A tryptophan, the largest of the amino acids, sat in a loop of our target, a bacterial cupin domain-containing protein. The binder was a nanobody, and each mutant was built on the best design so far, which I'll call the reference. All the structures and outcomes I'll describe came from a model, and none was measured.

The target had this sequence: MNEPVRYPALQVVDLEAEGAKVTDSYRNMVINRVNGSCLRLAVFDGNYRWHYHPKSDELFIVIEGCLALDLEGGRELHLHPWQSVTIPAMTVHRTRAIGRTVNLCFEELAAETVFVE

The nanobody began like this: EVQLVESGGGVVQPGGSLRLSCAASGFALRDYNNYWYRQAAGIERELIAAILTDGERNYVDSVKGRFTISRDNSENTMYLQMNSLRAEDTGLYYCATFGVSRGPRGKRYWGQGTLVTVSS

Co-folded model of the target and the binder:
Amino acid sequence: MNEPVRYPALQVVDLEAEGAKVTDSYRNMVINRVNGSCLRLAVFDGNYRWHYHPKSDELFIVIEGCLALDLEGGRELHLHPWQSVTIPAMTVHRTRAIGRTVNLCFEELAAETVFVE
Amino acid sequence: EVQLVESGGGVVQPGGSLRLSCAASGFALRDYNNYWYRQAAGIERELIAAILTDGERNYVDSVKGRFTISRDNSENTMYLQMNSLRAEDTGLYYCATFGVSRGPRGKRYWGQGTLVTVSS
Repeated sequence: MNEPVRYPALQVVDLEAEGAKVTDSYRNMVINRVNGSCLRLAVFDGNYRWHYHPKSDELFIVIEGCLALDLEGGRELHLHPWQSVTIPAMTVHRTRAIGRTVNLCFEELAAETVFVE
Repeated sequence: EVQLVESGGGVVQPGGSLRLSCAASGFALRDYNNYWYRQAAGIERELIAAILTDGERNYVDSVKGRFTISRDNSENTMYLQMNSLRAEDTGLYYCATFGVSRGPRGKRYWGQGTLVTVSS
């Protein structure tokens, strides 16, 4: 993964303000690097394809809107602002924004993704 | 017609081995990612092994080093070699192929399941 990190270390980031600045229908950016992982901020309304990560976990945190995480078997996890959940490696899932949603994702910089849809 | 048929399940003692087979018809396995799932009583199916179109193999930690997924393209069949079986490996084992297209093969295709029972 070769995406630029938006903010250097020791710079305070207002994540709510960062989400509020986005006027596009979709944005996904790497906010901070932490060791071999990163914090991402995404703004979107829509869904992302079913997939899994073979070797890494992924933490989702919502700061605005509502994010649904669909799991196999019909189970749904719904995240509202300031709620979080870890999706383990080898767990097939997809994400759906229910209205305009701003979420954070903490994950490995070089995470492998396998699409199943 | 797309079909997946598992076989090779049975009863085995802890530490034993089984080889599961999944024969495909109506499509070529090599064109898609192929999967083994396991379902223990009272819980949802879980992905345990995958073989991707490029030959990469993925395993959950609980089976790494004990299970091996493989594919024989000439027989249009995939396998799960299960060694060092444990009681917690007991369950129904399903093969699956998932496509990315919206055509007749674009959905999730599942076999019927084959039962593996590990008991002393």

Numbering ran sequentially along each chain, not by an antibody scheme. The starting nanobody was our first reference, and the model could not place it on the target with confidence.

The first mutant, Gly99→Met + Arg108→Lys in the nanobody's CDR3, was a poorer predicted binder than the start. It put a long, nonpolar side chain in place of a glycine and exchanged one positive residue for another. Neither design had a reliable placement, so contacts could not explain the result, and neither substitution could be blamed alone.

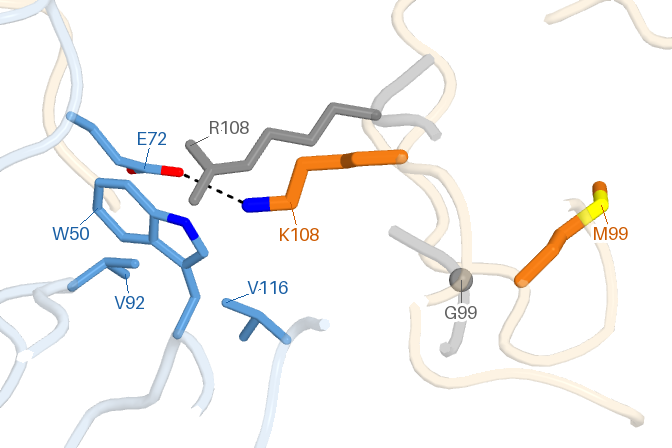
Gly99→Met + Arg108→Lys with target Trp50, Glu72, Val92 and Val116, showing old side chains in gray, new ones in orange and target residues in blue. Throughout, dashed lines are the polar contacts of just the one model drawn; the description keeps to bonds found in a majority of the models.

Glu56→Val, in CDR2, was predicted to be damaging. A negative side chain gave way to a small, branched, nonpolar one. Again the model settled on no clear arrangement before or after, which left no interface to interpret, and the start remained the reference.

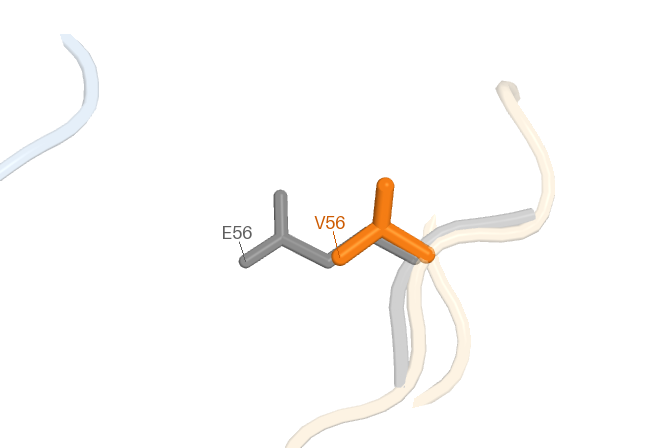
Glu56→Val, with the old binder overlaid on the new pose and no target residue near enough to draw.

With Gly106→Leu, in CDR3, the nanobody was more likely to bind, by the model. It now took up a definite position on the target, although the leucine itself made no consistent contact. Glycine allows a backbone many shapes, so perhaps leucine helped by narrowing the loop's choices. This mutant became the reference.

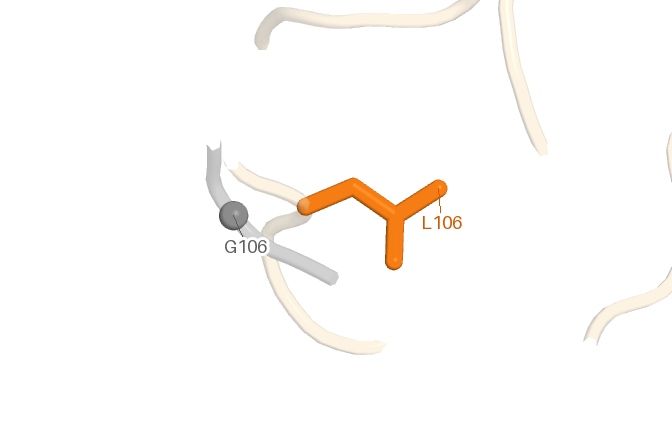
Gly106→Leu, with the old binder laid onto the new pose and no target residue within drawing range.

Gly99→Arg, in the same loop, gave a far poorer predicted binder. The glycine had just grazed target Val116 and Glu117, and with arginine the placement became uncertain. You might have expected arginine to pair with that glutamate, but its bulk, or the loss of glycine's flexibility, may have mattered more. The glycine stayed.

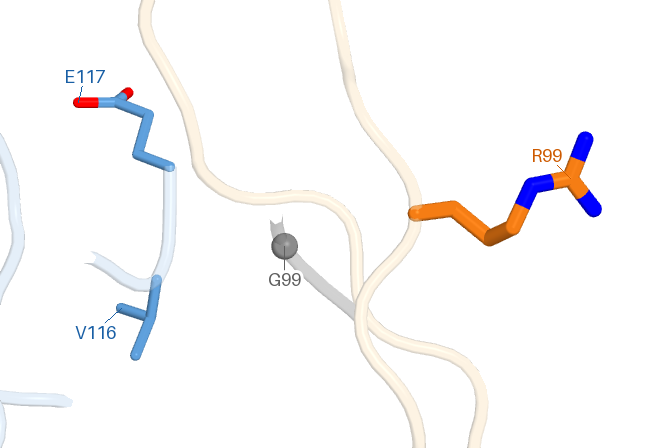
Gly99→Arg, overlaid on the earlier pose beside target Val116 and Glu117.

Over in CDR2, Asn58→Glu was predicted to be severely damaging. The asparagine had made a hydrogen bond to target Tyr52 and rested against target Pro54 and Met90, whereas the mutant could not be reliably positioned. Glutamate is longer and charged, and it lacks asparagine's hydrogen-bond donor, which plausibly suited it poorly to that largely nonpolar patch. The reference stood.

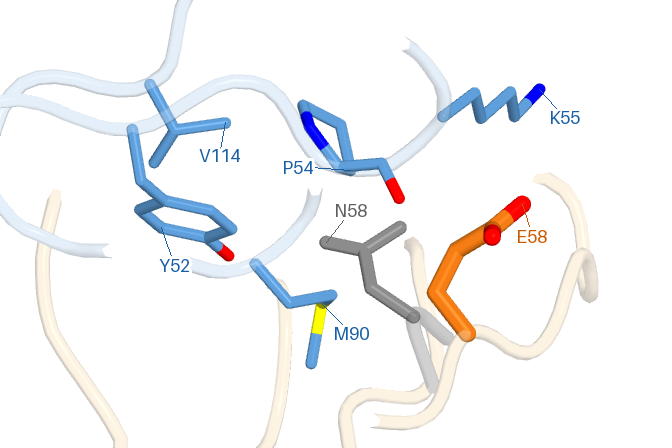
Asn58→Glu with target Tyr52, Pro54, Lys55, Met90 and Val114.

Arg108→Glu, a charge reversal in CDR3, was predicted to be advantageous and was carried forward. The arginine had formed a salt bridge with target Glu72. The glutamate instead lay against that residue and made a hydrogen bond to the backbone of target Gly73.

Charge alone would have argued against this exchange, but the nanobody also shifted. Its Pro104 gained a backbone hydrogen bond to target Arg94, its Leu106 came against target Trp50, and its Trp110 met target Glu72. Together, those gains seem to have outweighed the salt bridge.

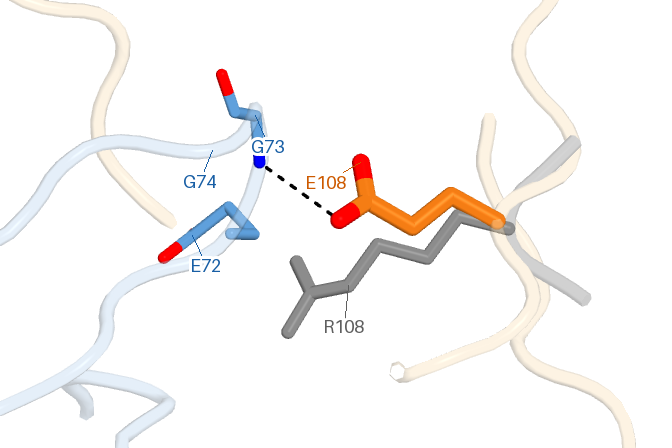
Arg108→Glu with target Glu72, Gly73 and Gly74, the old binder superimposed on the new pose.

Asn58→His left the nanobody much less likely to bind, by the model. In the shifted reference, the asparagine had kept its hydrogen bond to target Tyr52 and its fit against target Pro54 and Met90. With histidine, no convincing complex emerged. Histidine can donate and accept hydrogen bonds too, so the size or geometry of its ring may have been the obstacle.

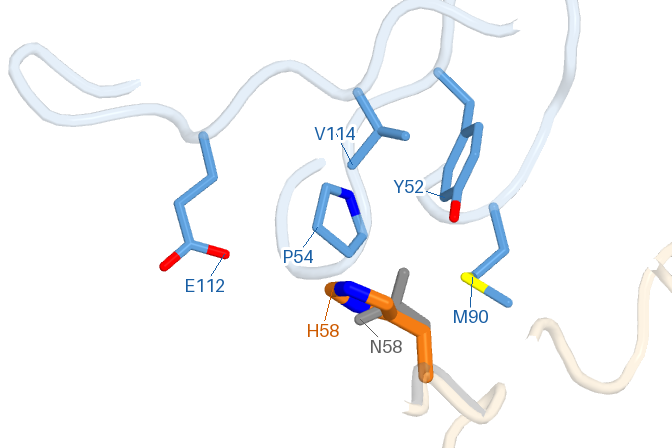
Asn58→His on the earlier pose, among target Tyr52, Pro54, Met90, Glu112 and Val114.

Next came Val100→Arg in CDR3, a much poorer predicted binder than the reference. The valine had only brushed target Glu117, and the arginine mutant had no dependable placement. A nearby opposite charge was evidently not enough, perhaps because the loop needed something compact there. The valine was retained.

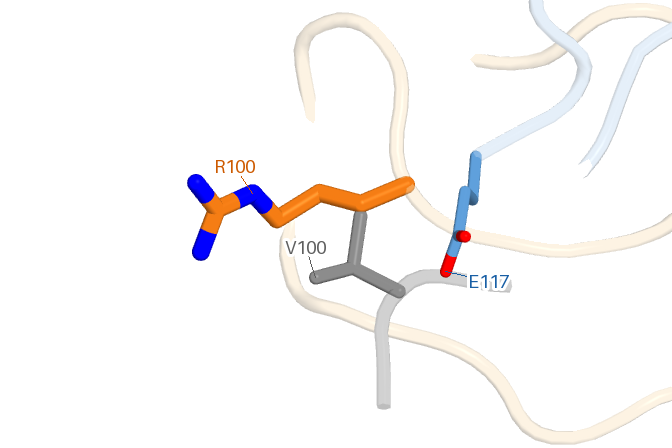
Val100→Arg, laid onto the earlier pose next to target Glu117.

Thr53→Arg + Leu106→Tyr, spanning CDR2 and CDR3, was predicted to be very damaging. The threonine had made no lasting contact, while the leucine had leaned on target Trp50. With both replaced, the model lost confidence in the complex. Tyrosine's rigid ring might have fitted poorly against the tryptophan, but the new arginine could equally have been responsible. Neither was kept.

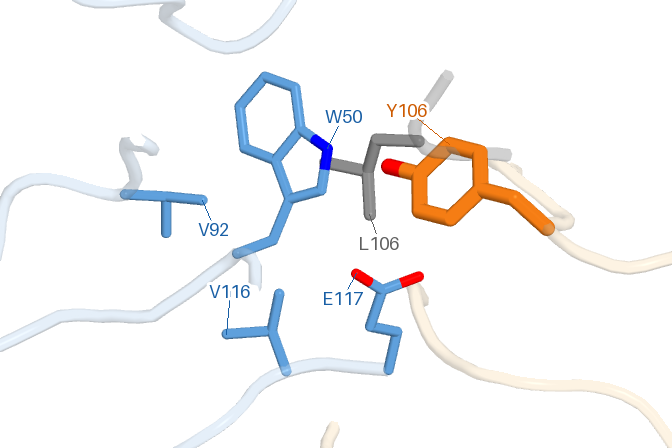
Leu106→Tyr on the earlier pose, with target Trp50, Val92, Val116 and Glu117.

Pro104→Gly, in CDR3, gave a far better predicted binder, which became the reference. The backbone hydrogen bond to target Arg94 survived and was joined by one to target Trp50. Nearby, the nanobody's Val100 settled against that tryptophan and gained a backbone hydrogen bond to target Glu117, while its Asn33 bonded to the backbone of target Val116.

Proline restricts the backbone and has no amide hydrogen to donate. Glycine lifts both limits, which probably let the loop lie closer along the target.

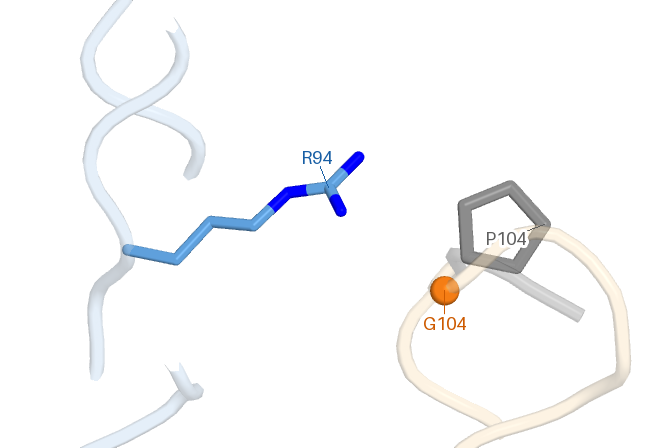
Pro104→Gly beside target Arg94.

Lys107→Tyr, also in CDR3, made binding far less likely, by the model, and was dropped. The lysine had no regular partner on the target, yet exchanging it for an aromatic ring left the whole placement in doubt. The contacts did not explain this one.

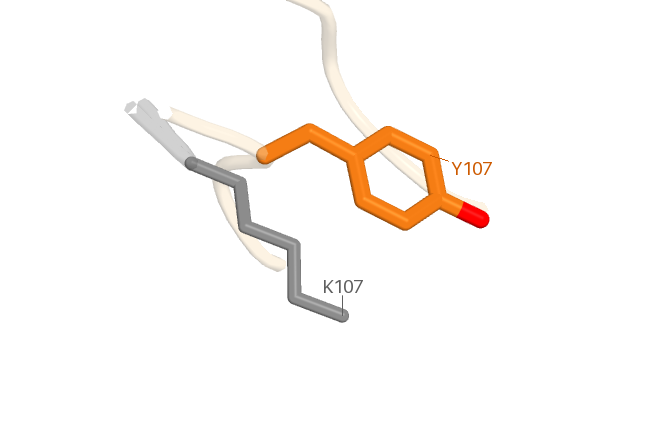
Lys107→Tyr on the earlier pose, with no target residue close enough to show.

Tyr59→Phe + Phe98→Leu was predicted to be strongly damaging. The tyrosine, in CDR2, had skimmed target Pro54 and Met90, and the phenylalanine, in CDR3, had lightly met target Glu72, Val92 and Val116. Removing a hydroxyl from one and an aromatic ring from the other left no trustworthy pose. Their effects could not be separated, and the reference was unchanged.

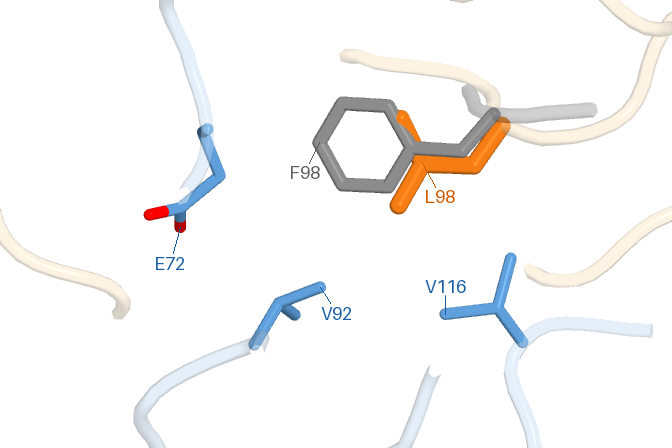
Phe98→Leu, overlaid on the earlier pose with target Glu72, Val92 and Val116.

Gly99→Pro produced a far poorer predicted binder. The glycine had been in marginal contact with target Glu117, and with proline the model could no longer seat the nanobody. Since arginine had also fared badly here, my reading is that CDR3 needed either the room or the backbone angles that glycine allows.

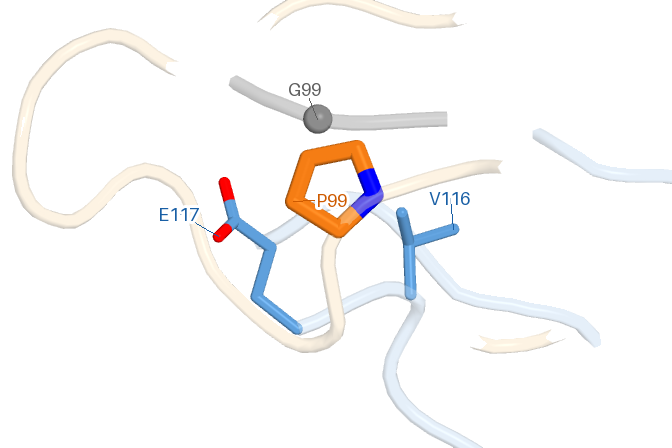
Gly99→Pro on the earlier pose, near target Val116 and Glu117.

With Asn58→Leu, the nanobody was far less likely to bind, by the model. The asparagine had nestled against target Tyr52, Pro54 and Met90 while hydrogen-bonding to the tyrosine. Leucine is similar in size but cannot make that bond, and the mutant found no secure position. Taken with glutamate and histidine, this suggested that the patch required both asparagine's compact shape and its neutral, polar amide.

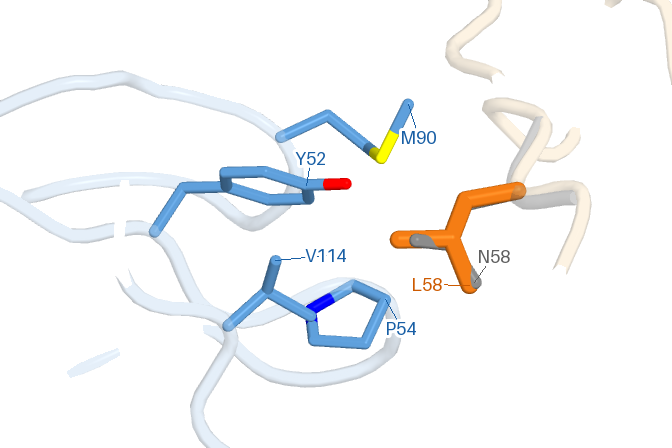
Asn58→Leu, superimposed on the earlier pose with target Tyr52, Pro54, Met90 and Val114.

In CDR1, Tyr35→Glu was predicted to be highly damaging. The tyrosine had made only glancing contact with target Tyr52 and Val116, but without it the complex was poorly defined. The ring may have supported the neighbouring loops, or a charge may have been costly to bury there. The tyrosine remained.

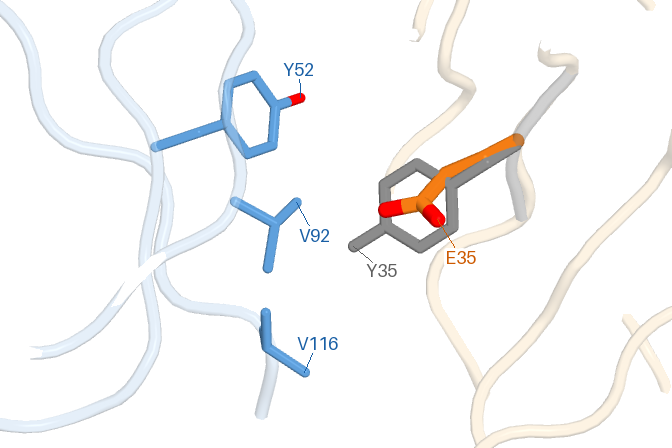
Tyr35→Glu on the earlier pose, with target Tyr52, Val92 and Val116.

Tyr59→Arg, back in CDR2, was a much poorer predicted binder. The tyrosine had sat at the fringe of target Pro54 and Met90, and the arginine mutant could not be placed with any assurance. Such light contact hardly explained so large a change, though the tyrosine might have helped position the nanobody's adjacent Asn58. The reference held.

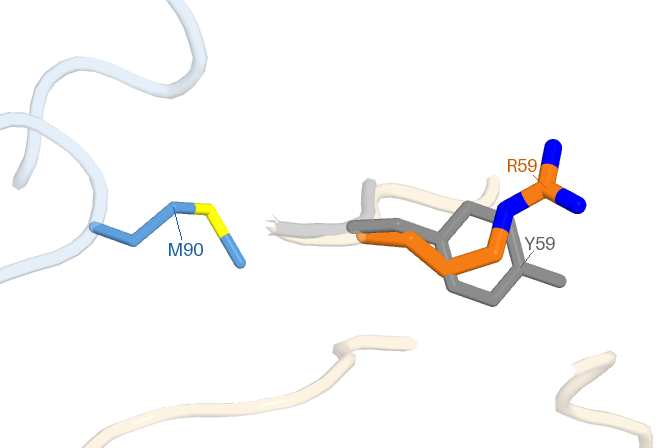
Tyr59→Arg, laid onto the earlier pose beside target Met90.

Thr53→Pro + Arg105→Lys was predicted to be advantageous, and both substitutions entered the reference. Position 53, in CDR2, had no persistent target contact before or after. In CDR3, the arginine had grazed target Trp50 and Arg94, and the lysine grazed only the tryptophan.

Elsewhere, the nanobody's Phe98 closed against target Val92, and its Val100 and Leu106 against target Val116, while its Asn33 lost the hydrogen bond to that valine's backbone. Closer nonpolar packing may have explained the gain, but neither substitution could be credited alone.

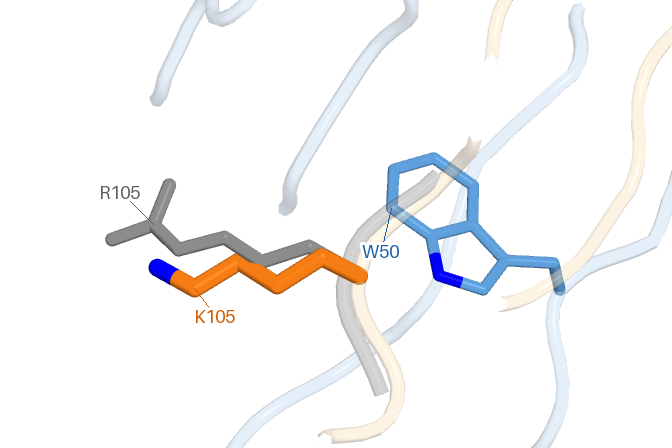
Arg105→Lys beside target Trp50.

Asn33→Leu, in CDR1, made the nanobody less likely to bind, by the model, and was not kept. In the reference, the asparagine was now hydrogen-bonded to the backbone of target Phe115. Leucine rested against target Val116 instead. Meanwhile, the nanobody's Leu106 lost its packing on that valine, and its Tyr37 lost a hydrogen bond to target Glu72. The new nonpolar contact apparently did not repay those losses.

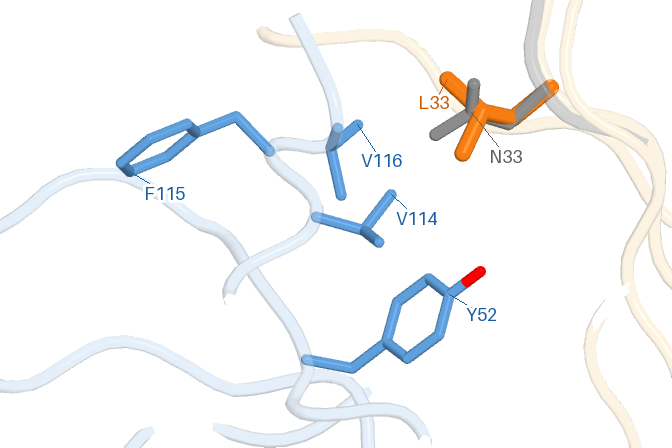
Asn33→Leu with target Tyr52, Val114, Phe115 and Val116.

The best design overall therefore carried Thr53→Pro + Pro104→Gly + Arg105→Lys + Gly106→Leu + Arg108→Glu. It was a far better predicted binder than the start, with a confidently modelled interface.

Its sequence was: EVQLVESGGGVVQPGGSLRLSCAASGFALRDYNNYWYRQAAGIERELIAAILPDGERNYVDSVKGRFTISRDNSENTMYLQMNSLRAEDTGLYYCATFGVSRGGKLKEYWGQGTLVTVSS

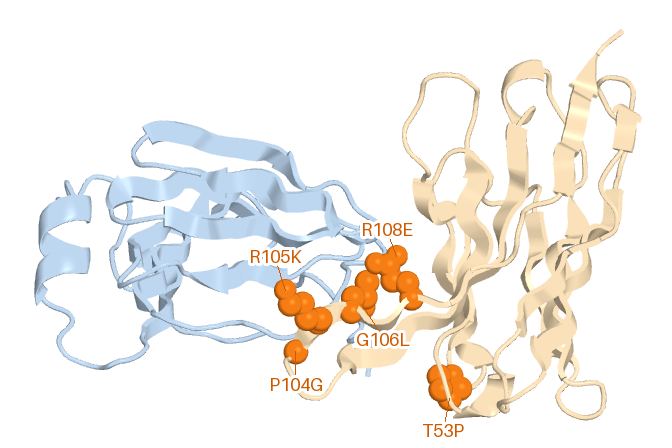
The whole final complex, with the target in pale blue, the binder in pale orange and side chains that differ from the start as orange spheres.

So what did this target want? The predictions favored nonpolar CDR3 side chains around the tryptophan we began with. The nanobody's Val100 and Leu106 covered target Trp50 and Val116, and its Phe98 met target Val92. They favored glycine at binder position 104, with backbone hydrogen bonds to target Trp50 and Arg94, and glutamate over arginine at 108, against target Glu72 and Gly73.

They also favored small amides at binder positions 58 and 33, bonding to target Tyr52 and the backbone of target Phe115 respectively. Other contacts were never tested by substitution: the nanobody's Tyr37 and Trp110 lay on target Glu72, its Glu44 formed a salt bridge with target Arg75, and its Leu47 and Leu52 rested on target Met90 and Val114.

The predictions argued against replacing the binder's Asn58 or Gly99, against putting charges in place of its Tyr35 or Tyr59, and against adding arginine merely because target Glu117 was near. Nor was a residue safe to change just because it lacked contacts, as the binder's Lys107 showed. What they favored was close nonpolar packing and well-placed hydrogen bonds, with glycine where the loop seemed to need its freedom.